# Designing a minibinder against an NAD(P)-dependent oxidoreductase

The target is an NAD(P)-dependent oxidoreductase from Pseudomonadota.

Target sequence: MTLVPGGPPEALRRLQPIFDVLGKRTFITGDEPQTSTAVKIANNFVLGSVIEIIGESMSLVRKFGVEPALFQQVMTEGLFGAPAFHVYGQIIVEEAYDKVGASVHIGLKDANLALAAGEAVDVPLPSANVWRDRLLSAKAHGGADLDWAVMAREQARASGIE

Starting binder: MSKRYEKYFKNPEEFKKFLKRIEKALKEVLEELEEESKEDDEDESNPFEVNIFFADDDGSFEFDLKDDDNFEDQLDELIDKVLKYKLRYRRRRR

Computed backbone of the complex, before any changes:
């Protein structure tokens, strides 16, 4: 488990013995609590964006007659061996959206938090709007309680894939 | 340190290792807070707030820790939350 704390330097130094027991790695973000929150928001924004691009890529290769499972192997055995690509790529291949790790509701919250944080500091996040709209579409079709990877199904539908 | 955390471990050796480490760490943190209070005679020292983002392969959560009257209870709650999270994560990978 990775710890990503933010707060006054002396407080973080004092707490380091606890951090060392609870996790393997500690990344101090800054001298205020909100710097930790900002990293969490950015991390979740990256994850939502990864799921979206996997969905787009799966639809692309399917339209050229390539099996999604083969693309999943190429992707994860190549440049994209990170856990997010393994986990969410496989969910999308299997269409296992009823096995919920994070719901569409949670995904919408994460997209909105990213957009609000960006607006507060004038950082545009166009990728967040893309998968936010996917999740809204999933919700409109009654899928609010499905895993947020279901955004890939909405992307497939938008590409004319059943 | 009580046995309240034992339920999060599959074997006694892992629990004993955790118990030794966490008790030592808690002692160090709480003793340093007490020493700081003595040096500042009139001041409660500068209160602090720390936010911690916890990340793993499949999820994350936050915990907000404040230097107030409930600080020791907050540390216990933090430890409990981390251990509960680790147990839930292992169950899902099954």
């Amino acid at each position: 488990m990775t710890l990503v704390p933010g707060g006054p330097p002396e407080a973080l130094r004092r707490l380091q013995p606890i951090f060392d027991v609870l996790g393997k790695r500690t990344f101090i973000t800054g001298d205020e609590p909100q710097t930790s929150t900002a990293v969490k928001i950015a991390n979740n924004f990256v994850l939502g964006s990864v799921i979206e691009i996997i969905g787009e890529s799966m639809s692309l290769v399917r339209k050229f007659g390539v099996e999604p499972a083969l693309f999943q192997q190429v992707m994860t055995e190549g440049l994209f061996g990170a856990p997010a690509f393994h986990v969410y790529g496989q969910i999308i291949v299997e269409e296992a959206y009823d096995k919920v790790g994070a719901s569409v509701h949670i995904g919408l919250k994460d997209a909105n938090l990213a957009l609000a944080a960006g607006e507060a500091v004038d950082v545009p996040l166009p990728s967040a709007n893309v998968w936010r709209d996917r999740l809204l579409s999933a919700k409109a079709h009654g899928g609010a309680d499905l895993d947020w990877a279901v955004m890939a199904r909405e992307q497939a539908r938008a590409s004319g894939i059943e | 340190m009580s046995k309240r955390y034992e339920k999060y471990f599959k074997n006694p050796e892992e629990f004993k290792k955790f118990l030794k480490r966490i008790e030592k760490a808690l002692k160090e943190v709480l003793e340093e807070l007490e020493e700081e209070s003595k040096e500042d005679d009139e001041d409660e020292s500068n209160p602090f707030e720390v936010n911690i983002f916890f990340a793993d392969d499949d999820g994350s959560f936050e915990f907000d820790l404040k230097d107030d009257d409930n600080f020791e209870d907050q540390l216990d709650e933090l430890i409990d939350k981390v251990l509960k999270y680790k147990l839930r994560y292992r169950r899902r990978r099954r």

Every structure and change in binding described here is a computed prediction rather than a measurement.

## The binder's helices

Q: What do the binder edits R21Q, D57Y and I79V do to the starting design?

A: The modelled interaction gets weaker, so the start remains the working design. In the first helix, R21 packs against target V21 and hydrogen-bonds to the backbone of target D20, while the shorter glutamine keeps only the packing. Y57, in a loop, picks up target M1, and position 79 still only grazes target L22. The lost hydrogen bond may matter, but the edits are not tested separately.

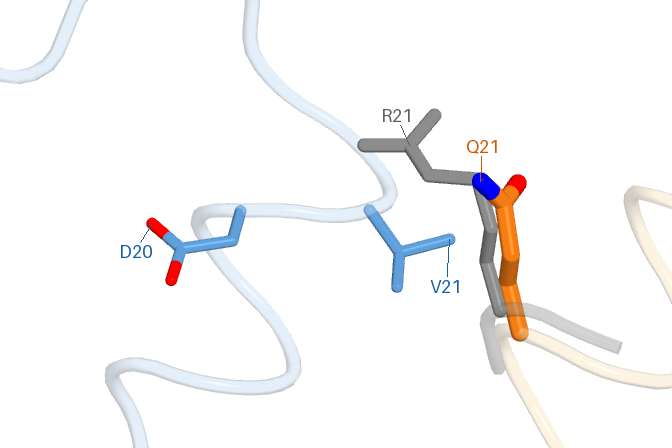
R21Q beside target D20 and V21, with the old side chain gray, the new one orange and target residues blue. Here and below, any dashes link polar atoms that lie close in one sampled model; the discussion ignores those that don't recur across predictions.

Q: How does the binder fare with A55S, L78I and V82I?

A: Together they are predicted to be harmful and are dropped. S55 keeps the first strand's backbone hydrogen bond to target T2, and I82 still meets target M1 and L22. Nearby in the second helix, I78 nearly loses the contact leucine made with target L22, perhaps because its branched shape fits less well.

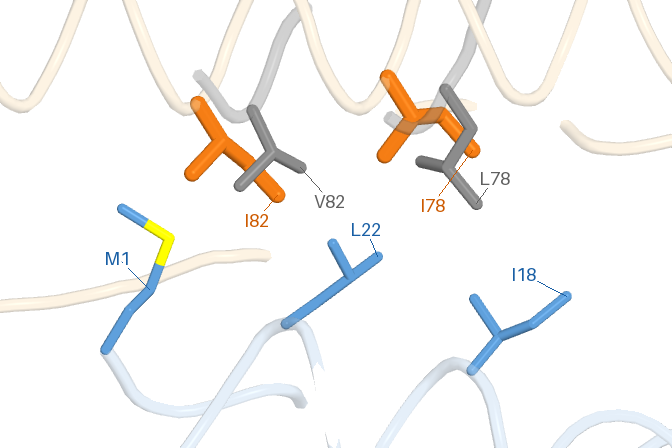
V82I and L78I with target M1, I18 and L22.

Q: What about V29T and E32S in the binder's first helix?

A: The modelled interaction gets stronger, and both edits enter the working design. Threonine is about the size of valine and keeps the packing on target L15 and I18, while adding packing on target R14 and a hydrogen bond to its backbone. S32 gives up glutamate's salt bridge with target R13 but hydrogen-bonds to R14. Small hydroxyl side chains seem to suit this spot, though neither edit can take the credit alone.

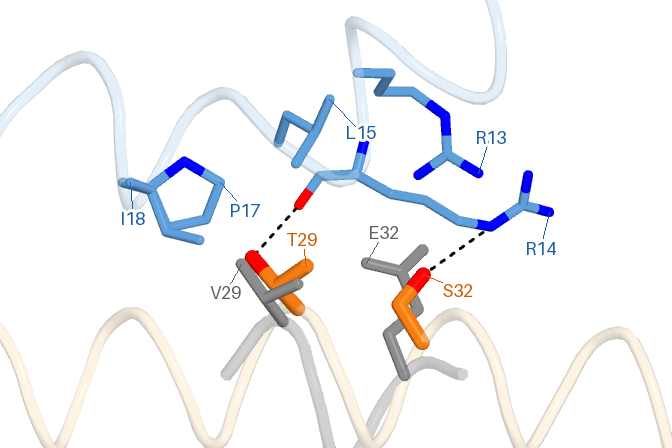
V29T and E32S with target R13, R14, L15, P17 and I18.

## The loop and the face of the first helix

Q: What happens with F48V, in the binder loop before the first strand?

A: This edit is predicted to be harmful, so F48 stays. Phenylalanine lies against target P8 and A11, whereas valine reaches only P8. The smaller side chain probably leaves part of this nonpolar patch uncovered.

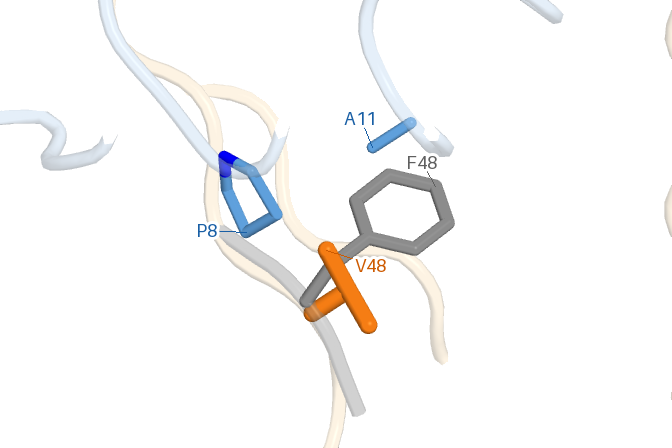
F48V next to target P8 and A11.

Q: What is the effect of A25K and R94A?

A: The modelled interaction gets much weaker, with no reliable placement of the binder, and both are discarded. R94, at the binder's tip, has no lasting target contact to begin with, but A25 nestles against target P17 and I18. A long, charged lysine in that snug spot is the likelier cause.

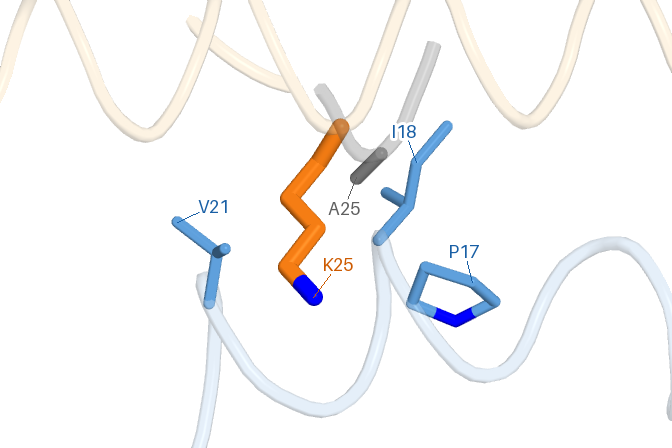
A25K with target P17, I18 and V21.

Q: How does E36W, further along the same binder helix, turn out?

A: It is predicted to be helpful and joins the working design. Glutamate forms a salt bridge with target R14. Tryptophan gives that up but still packs on R14 and extends over target E10 and A11. Its broad ring apparently gains more by covering this surface than the charge pair provided.

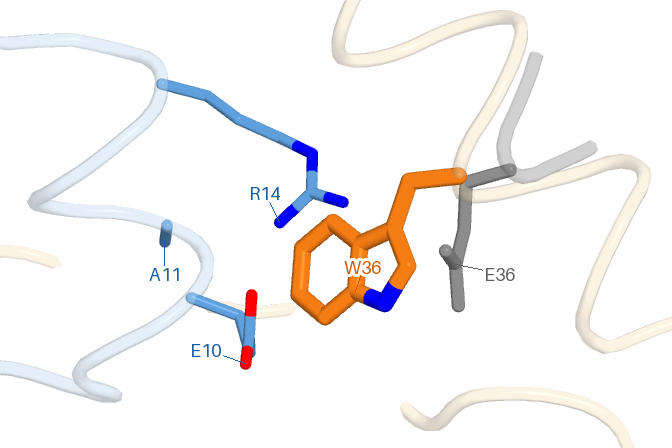
E36W with target E10, A11 and R14.

## The first strand and its surroundings

Q: What comes of combining V50Q, N51I and L65S in the binder?

A: The set is predicted to be very harmful and is dropped, as no dependable bound structure emerges. In the working design, V50 packs on target L12 and L15, L65 in the second strand also meets L15, and N51 hydrogen-bonds to target S36 and T37. The edits put polar groups against leucines and a nonpolar one against hydroxyls, and any of these mismatches could be responsible.

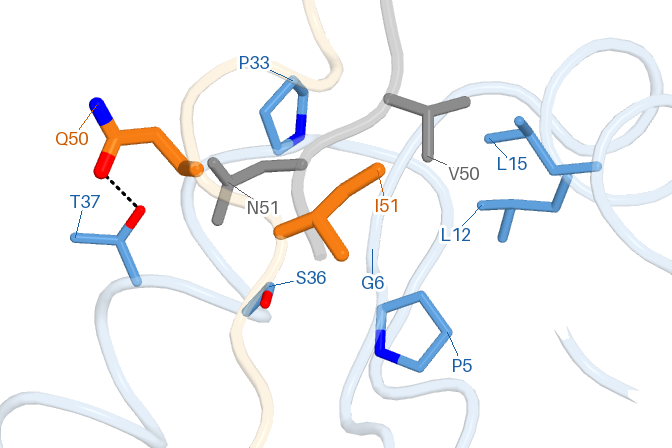
N51I and V50Q with target P5, G6, L12, L15, P33, S36 and T37.

Q: What does the binder make of L26F with V50A?

A: The modelled interaction gets far weaker, and neither is kept. A50 only skims target L12 and L15, where valine packs. F26, though larger than leucine, hardly reaches target I18, and binder L75 loses I18 too. Both edits appear to loosen the nonpolar center of the interface.

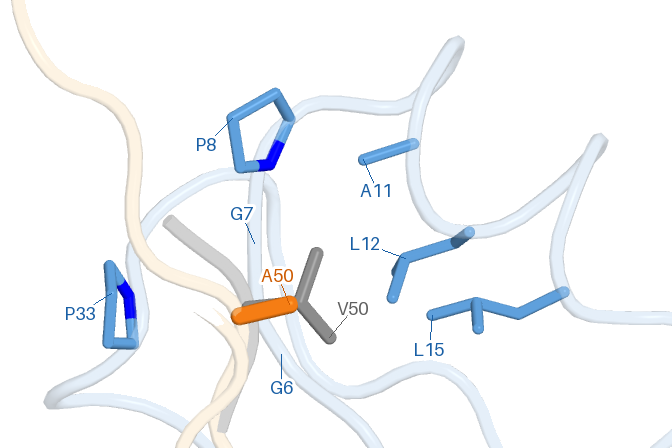
V50A with target G6, G7, P8, A11, L12, L15 and P33.

Q: Where do E42D and E49P leave the binder?

A: They leave the modelled interaction much weaker and are set aside. Loop position 42 has no stable target contact either way, and P49 packs on target P33 as glutamate does. Elsewhere, binder T29 loses its packing on target R14, and binder E62 its salt bridge with target K40. Proline may strain the strand, but the local contacts do not explain so large a drop.

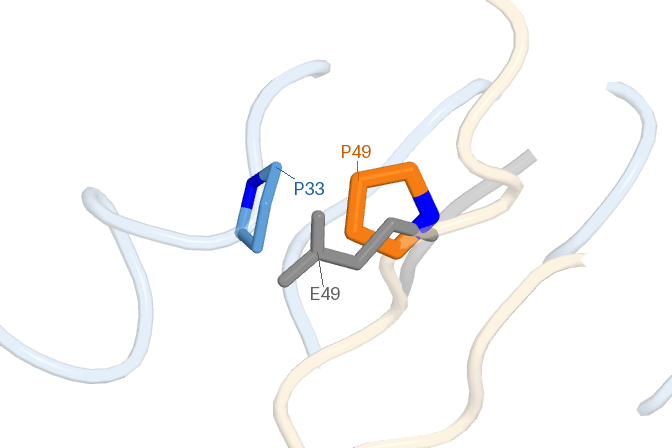
E49P beside target P33.

Q: What if the binder's helical tryptophan becomes tyrosine, W36Y?

A: The swap is predicted to be harmful, so W36 remains. Tyrosine holds on to target E10 and R14 but misses A11, and binder T29 again stops packing on R14. This suggests that the size of the ring matters, beyond simply being aromatic.

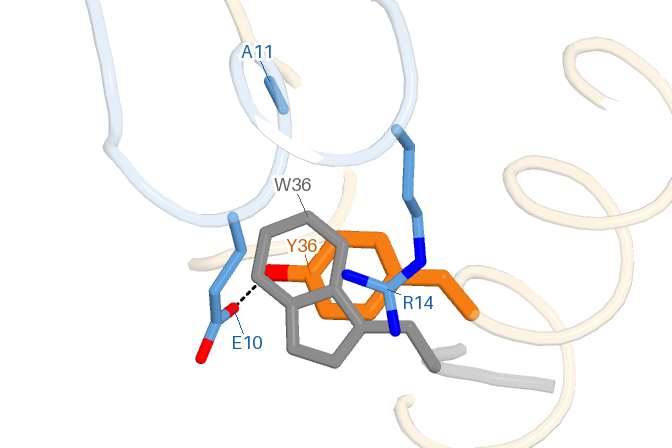
W36Y with target E10, A11 and R14.

Q: How do N51R, F54A and A55K in the binder's first strand play out?

A: The modelled interaction gets stronger, and all three pass into the working design. R51 keeps the backbone hydrogen bonds to target G6 and S36 and the bond to T37, losing the side-chain bond to S36. K55 still pairs with target T2 through its backbone. A54 lets go of target L3 but keeps M1, which binder F61 now also reaches, while binder I79 settles against target L22. That repacking may outweigh the losses, which include binder E62's salt bridge to target K40, but no single edit is shown to be the cause.

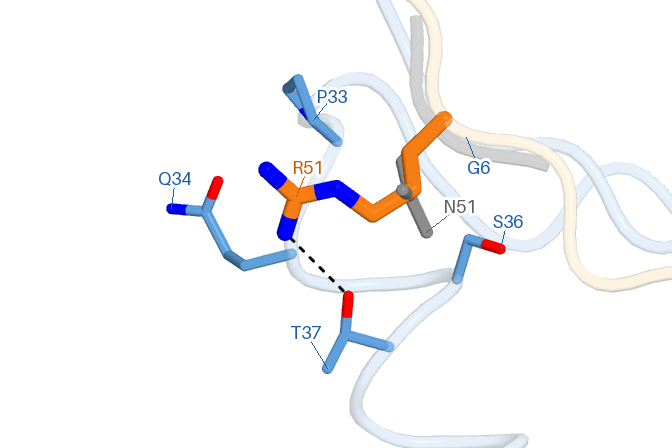
N51R with target G6, P33, Q34, S36 and T37.

Q: What follows from E49P, R51N and F53W along that strand?

A: This candidate is predicted to be harmful and is not kept. P49 and W53 retain their predecessors' contacts, and N51 regains its side-chain bond to target S36. Binder E62's salt bridge with target K40 returns, while binder F61 leaves target M1. The contacts give no clear explanation, though both candidates carrying P49 lose ground.

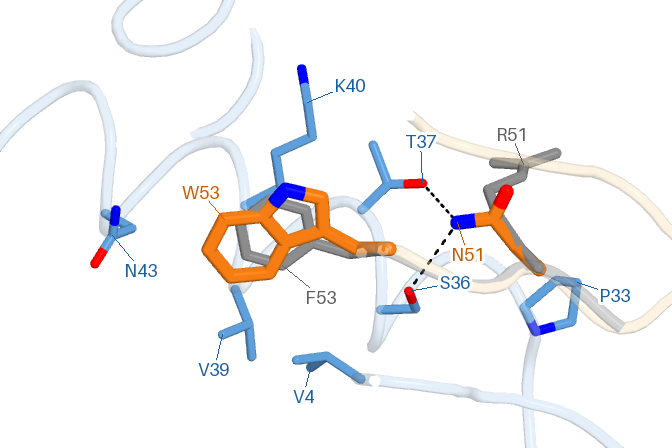
F53W and R51N with target V4, P33, S36, T37, V39, K40 and N43.

Q: And the binder edits E28R, E49W and A54K?

A: The modelled interaction gets much weaker, so the working design is unchanged. R28, like the glutamate before it, just brushes target P17, and W49 still sits on target P33. K54 adds target L3 to its contact with M1, while binder F61 loses M1. A charge among these nonpolar residues may be costly, although the contacts leave the cause open.

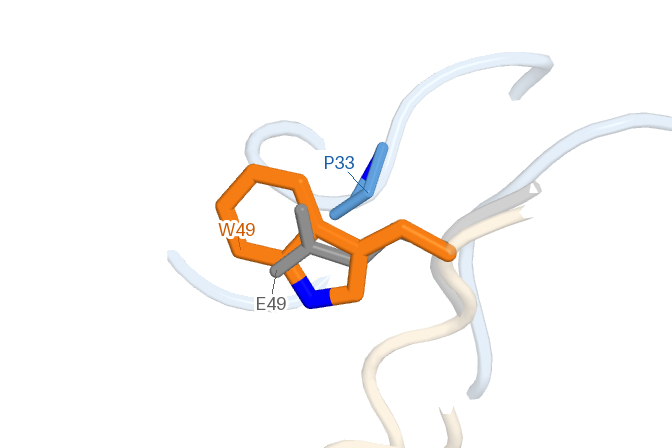
E49W beside target P33.

## The edges of the interface

Q: How does F48V fare when paired with L78F in the binder's second helix?

A: The pair is predicted to be harmful and is left behind. V48 contacts target P8 in place of A11, so it again misses the residue phenylalanine covers. F78 keeps target L22, but binder L26 loses target I18. Since F48V weakens predicted binding by itself, L78F need not be at fault.

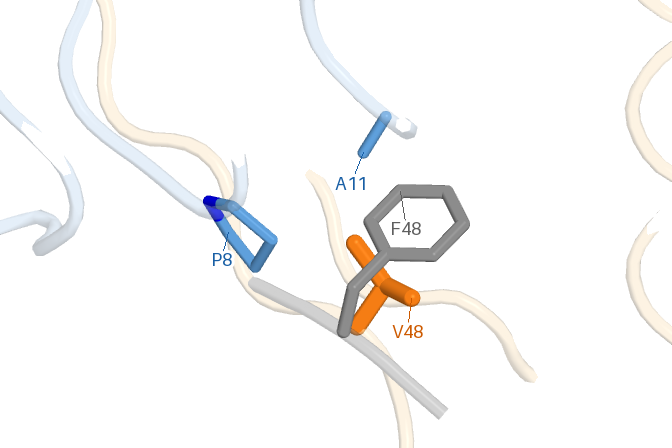
F48V with target P8 and A11.

Q: What do L65Y, L75V and K86W do to the binder?

A: They make the modelled interaction far weaker, and none is retained. In the working design, L65 packs on target L15, L75 packs on target I18, and K86 hydrogen-bonds to the backbone of target L22. None of the replacements holds a lasting target contact. Valine may be too short and the rings poorly shaped for these sites, but their separate costs are unknown.

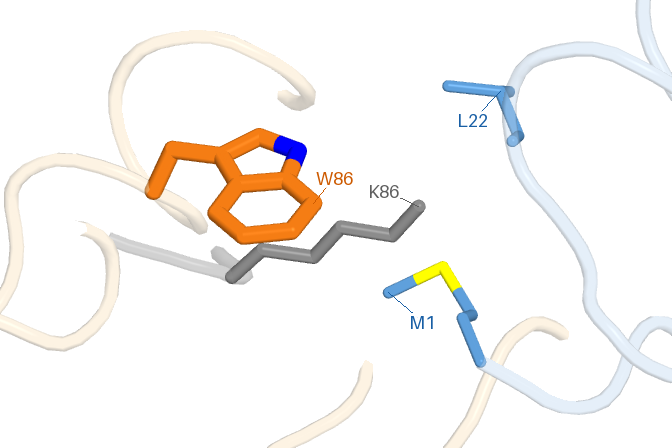
K86W with target M1 and L22.

Q: What does F53W do on its own in the binder's strand?

A: It is predicted to be harmless, with about the same modelled interaction, and F53 stays. Both rings pack on target V4, V39, K40 and N43, and the backbone hydrogen bonds to V4 and S36 persist. The site seems to accept either aromatic, which points to E49P or R51N as the source of the loss when they accompany this edit.

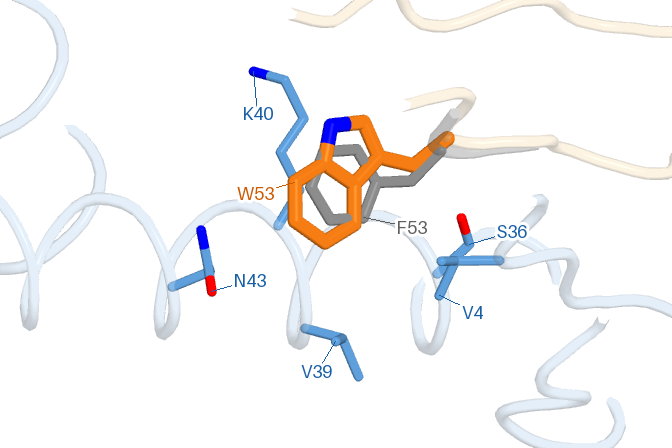
F53W with target V4, S36, V39, K40 and N43.

## What this target wants from a binder

The best design carries V29T, E32S, E36W, N51R, F54A and A55K. Its modelled interaction is much stronger than the starting design's, and its interface is predicted with confidence.

Final binder: MSKRYEKYFKNPEEFKKFLKRIEKALKETLESLEEWSKEDDEDESNPFEVRIFAKDDDGSFEFDLKDDDNFEDQLDELIDKVLKYKLRYRRRRR

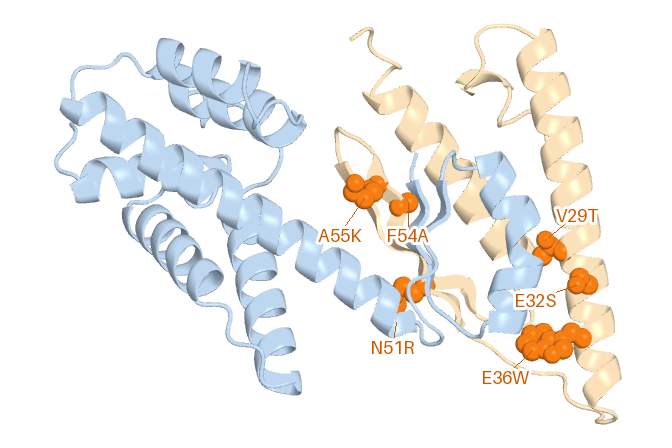
The final complex, with the target pale blue, the binder pale orange and side chains that differ from the start as orange spheres.

The predictions favor a binder strand that pairs with target T2, V4 and G6 through the backbones of positions 55, 53 and 51. Position 53 suits phenylalanine or tryptophan, and 51 a side chain able to hydrogen-bond to target T37. Arginine there does well in combination with A54 and K55.

Against target L12, L15, I18 and L22, they favor the existing aliphatic side chains at binder positions 26, 50, 65, 75 and 78, with a small alanine at 25. Around target R14, the preferred arrangement is hydroxyl side chains at binder 29 and 32 and tryptophan at 36, even at the expense of salt bridges. Binder F48 helps W36 cover target A11.

The clearest things to avoid are smaller side chains in place of binder F48 and W36. With less certainty, because these edits come in groups, the predictions also disfavor lysine at 25 or 54, replacing E49 with proline or tryptophan, shrinking V50, and putting polar residues at 50 or 65.